The target is dihydrolipoamide acyltransferase from Aciduliprofundum.

Target sequence: MEIPENVEYEYEVEVKEELTAKQIGLNVLVFSTPCLVQAMEIAALRCVEPYLPNTHTTVGTGICIKHLKATPLGDKVKVKARLIKADVPKLEFEVEAWDYKGKVGEGKHYRYIVEKKRFEDKIREMMK

Starting minibinder: GEKTVETREIPLPDGSKIVVRVEIEDLPNGRREITVEIRLVPGPDVTLENHSVYQAAVPRPYALAEVAAILRFEFGKLERALRQ

Co-folded model of the target and the binder:
Amino acid sequence: MEIPENVEYEYEVEVKEELTAKQIGLNVLVFSTPCLVQAMEIAALRCVEPYLPNTHTTVGTGICIKHLKATPLGDKVKVKARLIKADVPKLEFEVEAWDYKGKVGEGKHYRYIVEKKRFEDKIREMMK
Amino acid sequence: GEKTVETREIPLPDGSKIVVRVEIEDLPNGRREITVEIRLVPGPDVTLENHSVYQAAVPRPYALAEVAAILRFEFGKLERALRQ
């Protein structure tokens, strides 16, 4: 399988109430850190998925990010993943996020290419 | 600034684990920076390629829940301290 070097994916998230820190019990209407982590993982997943056989996907194996600034309810966060190393089946990404006022977060994310059927079989076996 | 570090571990059936680390750094002007690290640590006799990678995908929502729990606990301590 061939994945282009330095492939990128970028998308935008509007901070709705269900994505705020209020939903984790902090009673603050700003984009939550768990949601930022998830958004960065989604960006990385979408970054490489088009270049994989439809029998394959990726799973996250690690992430280390900083959440630098709060983004209020109603504002938008742009999230970007860039593939910086592909040692198949291991993938390494740089991830970044911005809002209108500047950088919201940045870090590294690691994913691993898996075959969907083998993954599903392993999960089913673990649940016995 | 002042830093608070919390770590949690989520064990997996094969002896591997997911390690969740949250660092909260207090900065001037009441700003805070949060560092989140989540990683898969393979068990002693486990190869990364097969068992541990597949297992990590299932409990990943639990890893994010641990991040949320740490943040709720640490910010709750700060709120109580300010009230006293």
């Amino acid at each position: 399988m061939e994945i282009p070097e330095n492939v990128e994916y970028e998308y935008e998230v509007e901070v709705k109430e269900e994505l705020t820190a209020k939903q984790i019990g902090l009673n603050v209407l700003v984009f939550s850190t768990p949601c930022l982590v998830q958004a960065m993982e989604i960006a990385a997943l979408r970054c490489v998925e088009p270049y994989l056989p439809n029998t394959h996907t990726t799973v996250g194996t690690g992430i280390c990010i900083k959440h630098l600034k709060a983004t209020p309810l109603g504002d938008k966060v742009k999230v970007k993943a860039r593939l910086i190393k592909a040692d198949v089946p291991k993938l390494e990404f740089e991830v970044e996020a911005w809002d209108y006022k500047g950088k919201v977060g940045e870090g590294k994310h690691y994913r691993y290419i898996v075959e969907k059927k083998r993954f599903e079989d392993k999960i089913r076996e673990m649940m016995k | 600034g002042e830093k608070t570090v919390e770590t949690r571990e989520i064990p997996l059936p094969d002896g591997s684990k997911i390690v969740v680390r949250v660092e909260i750094e207090d900065l001037p002007n009441g700003r805070r920076e949060i560092t989140v690290e989540i990683r898969l640590v393979p068990g002693p006799d486990v190869t990364l390629e097969n068992h541990s990678v597949y297992q990590a995908a299932v409990p990943r929502p639990y890893a994010l829940a641990e991040v949320a729990a740490i943040l709720r606990f640490e910010f709750g301590k700060l709120e109580r301290a300010l009230r006293q």

All structures and outcomes here come from a structural model, so they are plausible predictions that no experiment has checked.

The first mutant combines V53L and A68V, both in the binder's helix, and scores below the starting design. V53 rests against target T61 and Y112, whereas leucine keeps only Y112. At binder position 68, valine retains alanine's contact with target I24 and also reaches P34. Leucine branches farther from the backbone than valine and may fit less well beside T61, though either mutation could be responsible. The starting design remains the incumbent, the best so far and the parent of the next mutant.

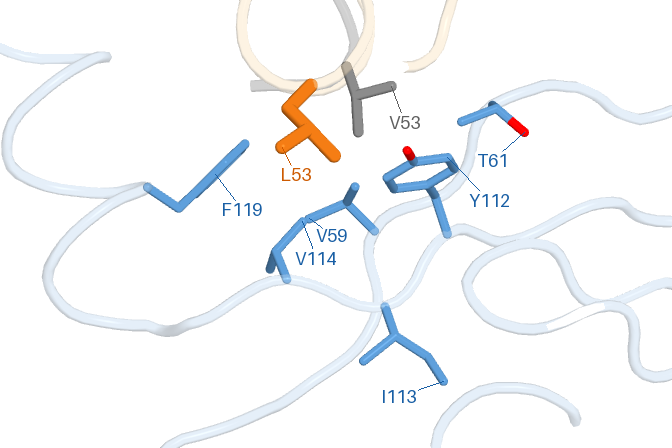
V53L beside target T61 and Y112, with the old side chain in gray, the new one in orange and target residues in blue. Throughout, dashed lines are the polar contacts of just the one model drawn; the discussion ignores those that don't recur across predictions.

Pairing R60W with F75K gives a large predicted loss. In the incumbent, binder R60 forms a salt bridge with target E41, and F75, farther along the helix, lies against target L26. The mutant docks differently, and neither new side chain holds a lasting contact. Giving up a charge pair and a hydrophobic contact together may leave too little to fix the helix in place.

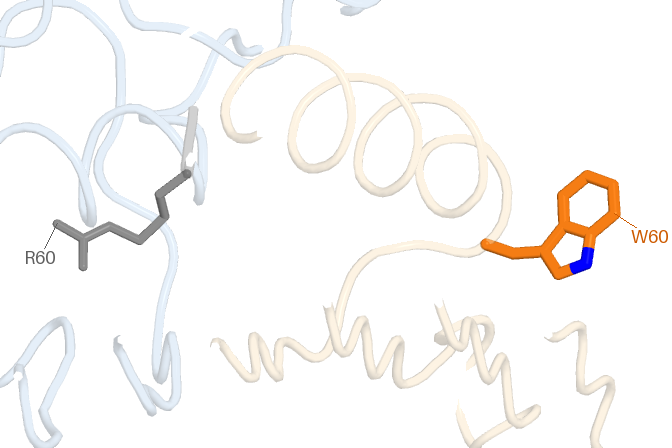
R60W, with the old binder laid onto the new pose and no target residue near enough to draw.

Q55E with R60W scores far below the incumbent. The model cannot place this mutant reliably, so there are no new contacts to interpret. Binder Q55 originally touches target M126, a nonpolar partner with little to offer a carboxylate, and the salt bridge to target E41 is again given up. Either could contribute.

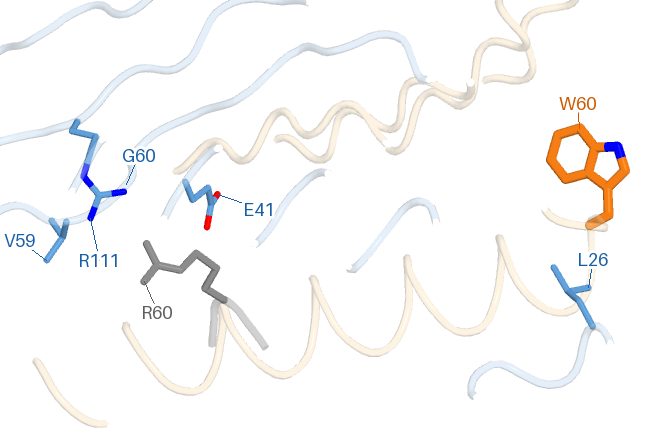
R60W laid onto the earlier design's pose, near target E41, V59 and G60.

The triple mutant N50T, Y54L and L82W is predicted to impair binding severely. Binder Y54 normally lies among target V114, R118, F119 and K122, where its ring can meet both hydrophobic groups and the aliphatic stems of charged residues. The mutant adopts another pose, with L54 against target V37 and I65. T50 meets target T61, where N50 only grazed R118, and W82 finds target M126, where L82 had no partner. Losing the tyrosine is a plausible cause of the rearrangement, although it is not tested alone.

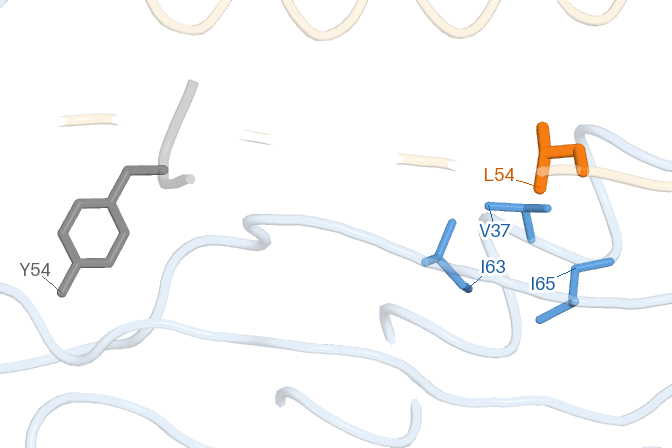
Y54L near target V37, I63 and I65, with the old binder laid onto the new pose.

Together, I34F, R60K and R72K bring a predicted loss. Binder I34 sits in the third strand and hydrogen bonds to target H67 through its backbone, while R60 pairs with target E41 and R72 leans on target G25 and L26. The binder settles elsewhere, and none of the replacements engages the target consistently. Lysine preserves arginine's charge but lacks its reach and flat guanidinium group, so even these conservative swaps may matter.

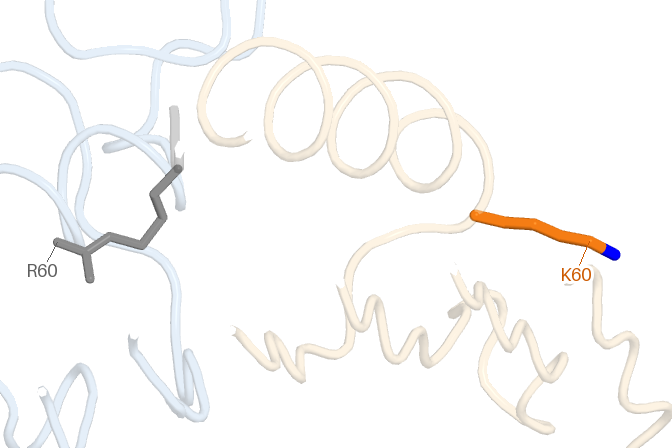
R60K, with the old binder laid onto the new pose and no target residue within drawing range.

Q55N with R72M leaves predicted binding about the same. The pose changes nonetheless: binder residue 55 leaves target M126, makes backbone hydrogen bonds with I65 and H67, and touches K66. M72 loses the arginine's contacts with target G25 and L26. Since this is a different arrangement, the tie says little about how either mutation suits the original interface, and the incumbent stays.

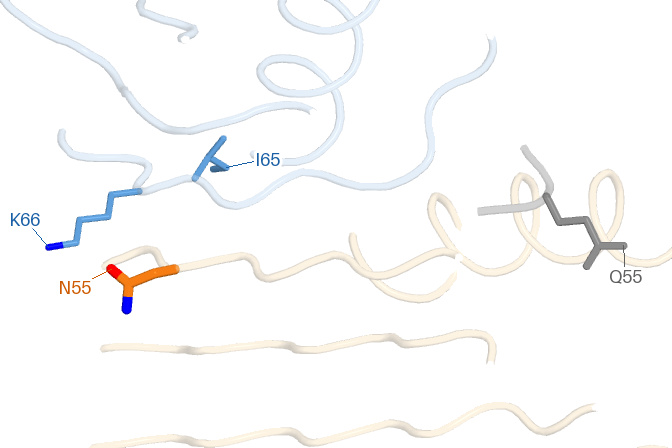
Q55N beside target I65 and K66, with the old binder laid onto the new pose.

The combination of P59F and R60W is predicted to improve binding. Binder P59 has no regular partner, but F59 reaches target M126, as the neighboring V58 now does too. W60 replaces the salt bridge to target E41 with a hydrogen bond and lays its ring against E41, G60, T61 and G62. Glycines leave a strand's surface open to a broad indole, and removing proline may let the helix form more regularly. R60W appeared in two heavy losses, so its value seems to depend on the accompanying mutations. This mutant becomes the incumbent.

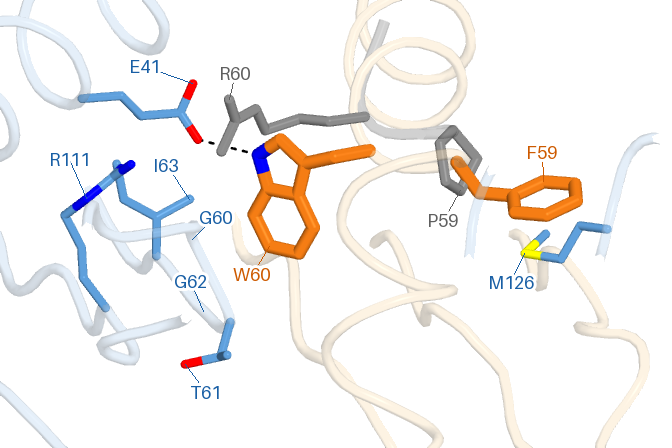
P59F and R60W with target E41, G60, T61, G62 and M126.

V58E plus L71I falls far below the new incumbent. Binder V58 sits against target I123 and M126, and L71 against target I24 and T33. Neither replacement keeps those contacts. The pose shifts, separating binder Y54, Q55 and W60 from target V114, M126 and T61, respectively. Burying a charge in a hydrophobic patch is costly, which makes E58 a likely culprit, but the beta-branched I71 may also suit the helix less well.

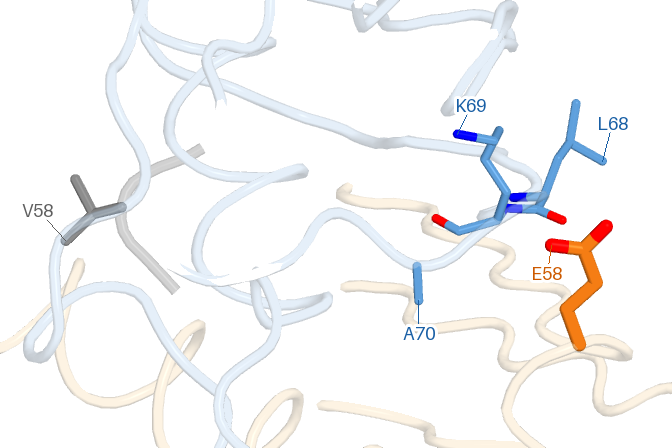
V58E near target L68, K69 and A70, with the old binder laid onto the new pose.

Introducing N50T, H51E and L82W yields a predicted gain. Binder T50 hydrogen bonds to target Y112, where asparagine only brushed R118. H51 had no stable partner, but E51 forms salt bridges with target R118 and K122, positive side chains a helical turn apart. Like the leucine before it, W82 holds no contact. Elsewhere, binder V58 adds target F119 and K122, and binder P13 meets target M126. The new polar pairs offer a reasonable explanation, and the return of N50T and L82W strengthens the suspicion that Y54L caused the earlier loss. All three mutations are carried forward.

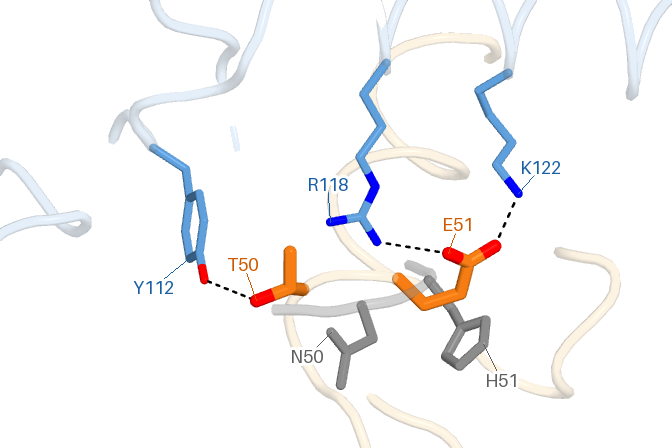
N50T and H51E with target Y112, R118 and K122.

With I38M, E51P and V53I, the mutant scores level with the incumbent. Binder M38 preserves both the backbone hydrogen bond and the side-chain contact with target I63. I53, beta-branched like valine, keeps target T61 and Y112. P51 gives up the salt bridges, and binder P13, Y54 and V58 each lose some contact, while L64 gains target P34. The contacts do not explain why this costs so little, but it cautions against crediting E51 alone for the previous gain. The incumbent is retained.

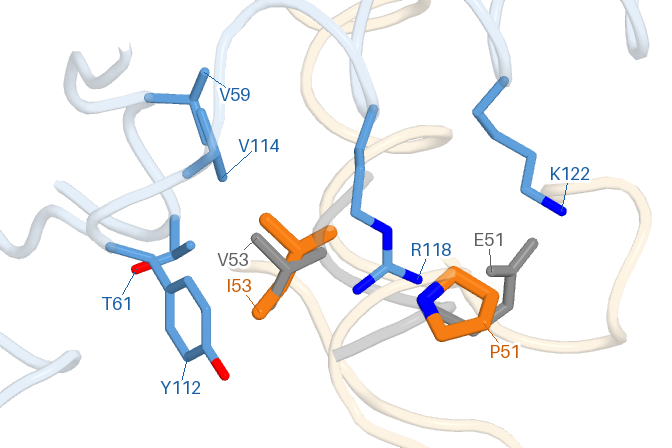
V53I and E51P with target T61, Y112, R118 and K122.

V53S and L71D are together predicted to impair binding. The small, polar S53 keeps target Y112 but loses T61, and D71 loses the leucine's contact with target T33. As the pose slips, binder L40 loses its backbone hydrogen bond to target T61, and binder L64 and A68 part from target V37 and I24. New contacts, including binder V36 with target I65, apparently fail to compensate. Both mutated sites seem better served by nonpolar side chains.

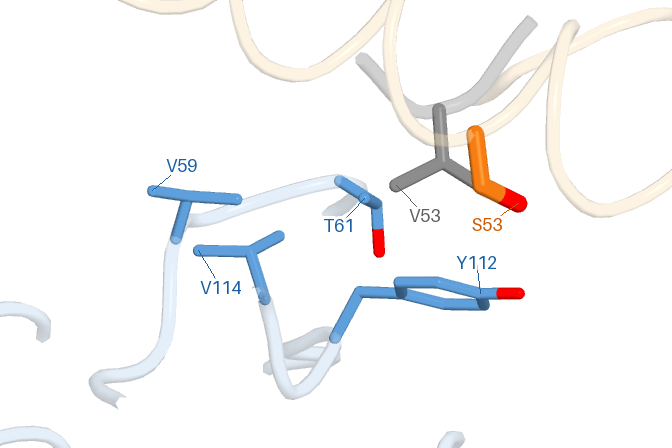
V53S among target V59, T61, Y112 and V114.

A steep predicted loss follows from I34T, T35R and T50F. No dependable pose emerges, so only the old contacts offer clues. Binder I34 pairs with the backbone of target H67, T35 hydrogen bonds to target K66, and T50 to target Y112. Arginine would put a positive charge beside that lysine, and phenylalanine has no hydroxyl to offer the tyrosine. Threonine at 34 could still make the backbone bond but might support the binder's fold less well.

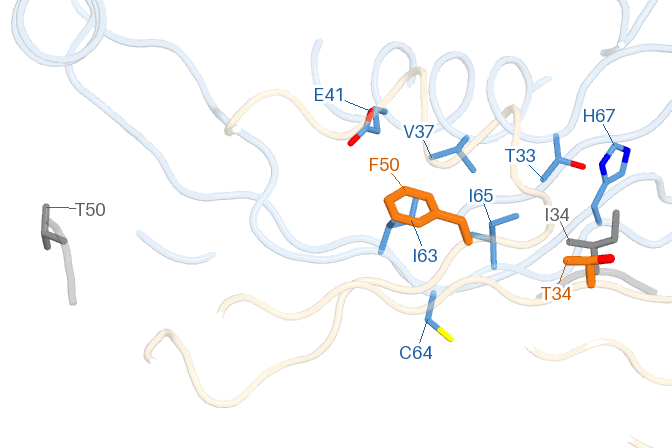
I34T and T50F laid onto the earlier design's pose, with target residues including T33, V37, I65 and H67.

The mutant carrying A57L, L64M and L71F scores far below the incumbent. Binder L57 still touches target V59 and F119, M64 still touches target V37, and F71 extends from target T33 to I24 and P34. Binder V67 and A68 gain target P34, A68 loses I24, and R72 hydrogen bonds to the backbone of target Q23. These contacts give no clear reason for the drop. The bulkier residues at 57 and 71 may crowd a helix that already fits closely.

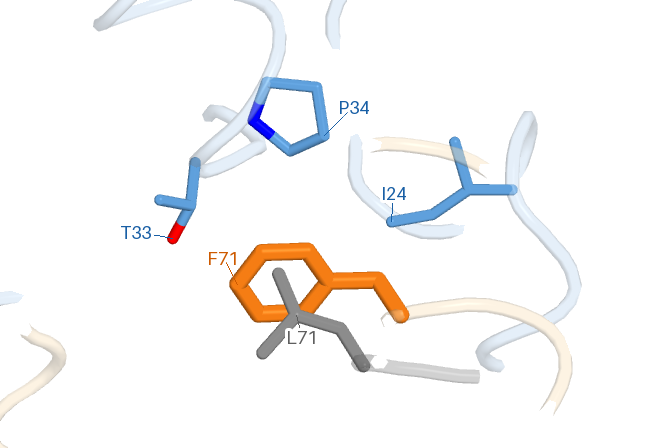
L71F with target I24, T33 and P34.

E33M, F59P and L71A amount to a large predicted loss. The model finds no convincing placement for this mutant. In the incumbent, binder E33 touches target L68, F59 touches M126 and L71 touches T33. Alanine shortens the reach toward T33, and restoring proline leaves W60 without F59, as in the earlier R60W losses. That fits a dependence between the two neighbors without establishing it.

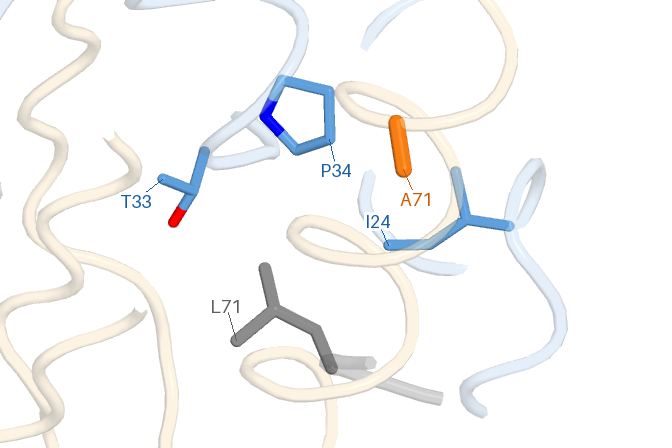
L71A laid onto the earlier design's pose, near target I24, T33 and P34.

P13A with R39K makes no appreciable difference to predicted binding. Alanine in the binder's loop drops proline's contact with target M126, while K39 skims target T61 and G62 just as arginine does. Both positions appear peripheral, and the incumbent stands.

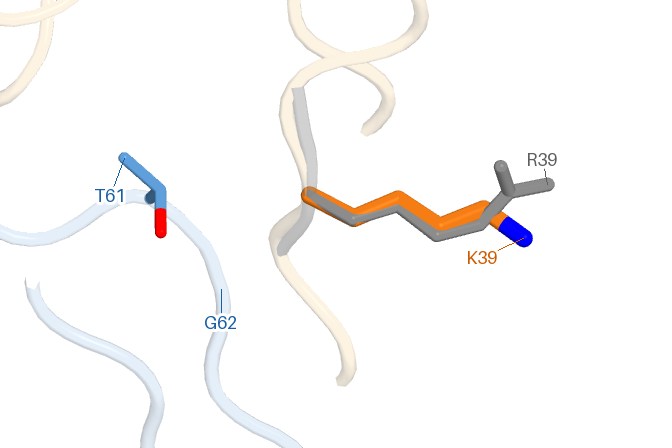
R39K beside target T61 and G62.

R32V with F75K scores above the incumbent. Binder R32 makes only glancing contact with target H67 and L68, and valine, a good strand former, retains the light touch on L68. K75 stays against target L26, presumably through its aliphatic stem. Nearby, binder E33 gains a salt bridge with target K66, and binder L78 and E79 reach target L26. F75K was earlier part of a large loss, so context again seems to matter, and neither mutation can claim the gain alone. Both are kept.

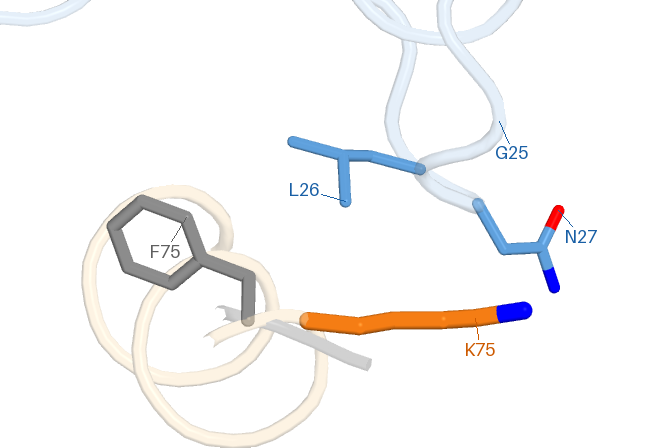
F75K with target G25, L26 and N27.

This mutant is the best overall and scores far above the start, with a confidently modelled interface. It carries R32V, N50T, H51E, P59F, R60W, F75K and L82W.

Final sequence: GEKTVETREIPLPDGSKIVVRVEIEDLPNGRVEITVEIRLVPGPDVTLETESVYQAAVFWPYALAEVAAILRFEKGKLERAWRQ

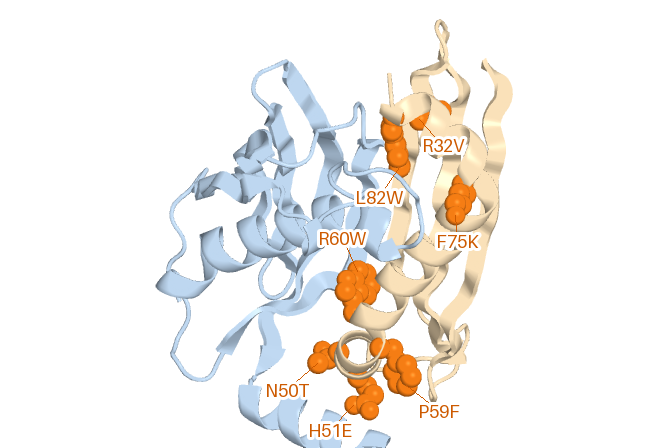
The final complex, with the target in pale blue, the binder in pale orange and the side chains that differ from the start as orange spheres.

The predictions favor a binder that pairs a strand with the target's strand from T61 to H67 and lays a helix across the adjoining surface. Binder I34, V36, I38 and L40 supply the backbone hydrogen bonds, with methionine apparently tolerated at 38. Binder E33 and T35 provide acidic and hydroxyl partners for target K66.

At the start of the helix, the favored residues are polar: binder E49 for target K90, T50 for Y112, and E51, which may be dispensable, for R118 and K122. The middle calls for closely fitted, mostly hydrophobic side chains: valine or isoleucine at 53, tyrosine at 54, a small alanine at 57, and valine at 58 facing target F119, I123 and M126. Binder F59 and W60 are favored as a pair, covering target M126 and the open surface from G60 to G62 beside E41.

Farther along, binder L64, A68 and L71 meet target V37, I24 and T33, and every mutant that replaces L71 scores lower, though always with other mutations present. In the final model, binder K75, L78, E79 and W82 gather around target L26, with the tryptophan now also reaching V28, V30 and A70. The predictions argue against negative charges at binder positions 58 and 71, a positive charge facing target K66, loss of the ring at 54, and extra bulk where the helix already fits.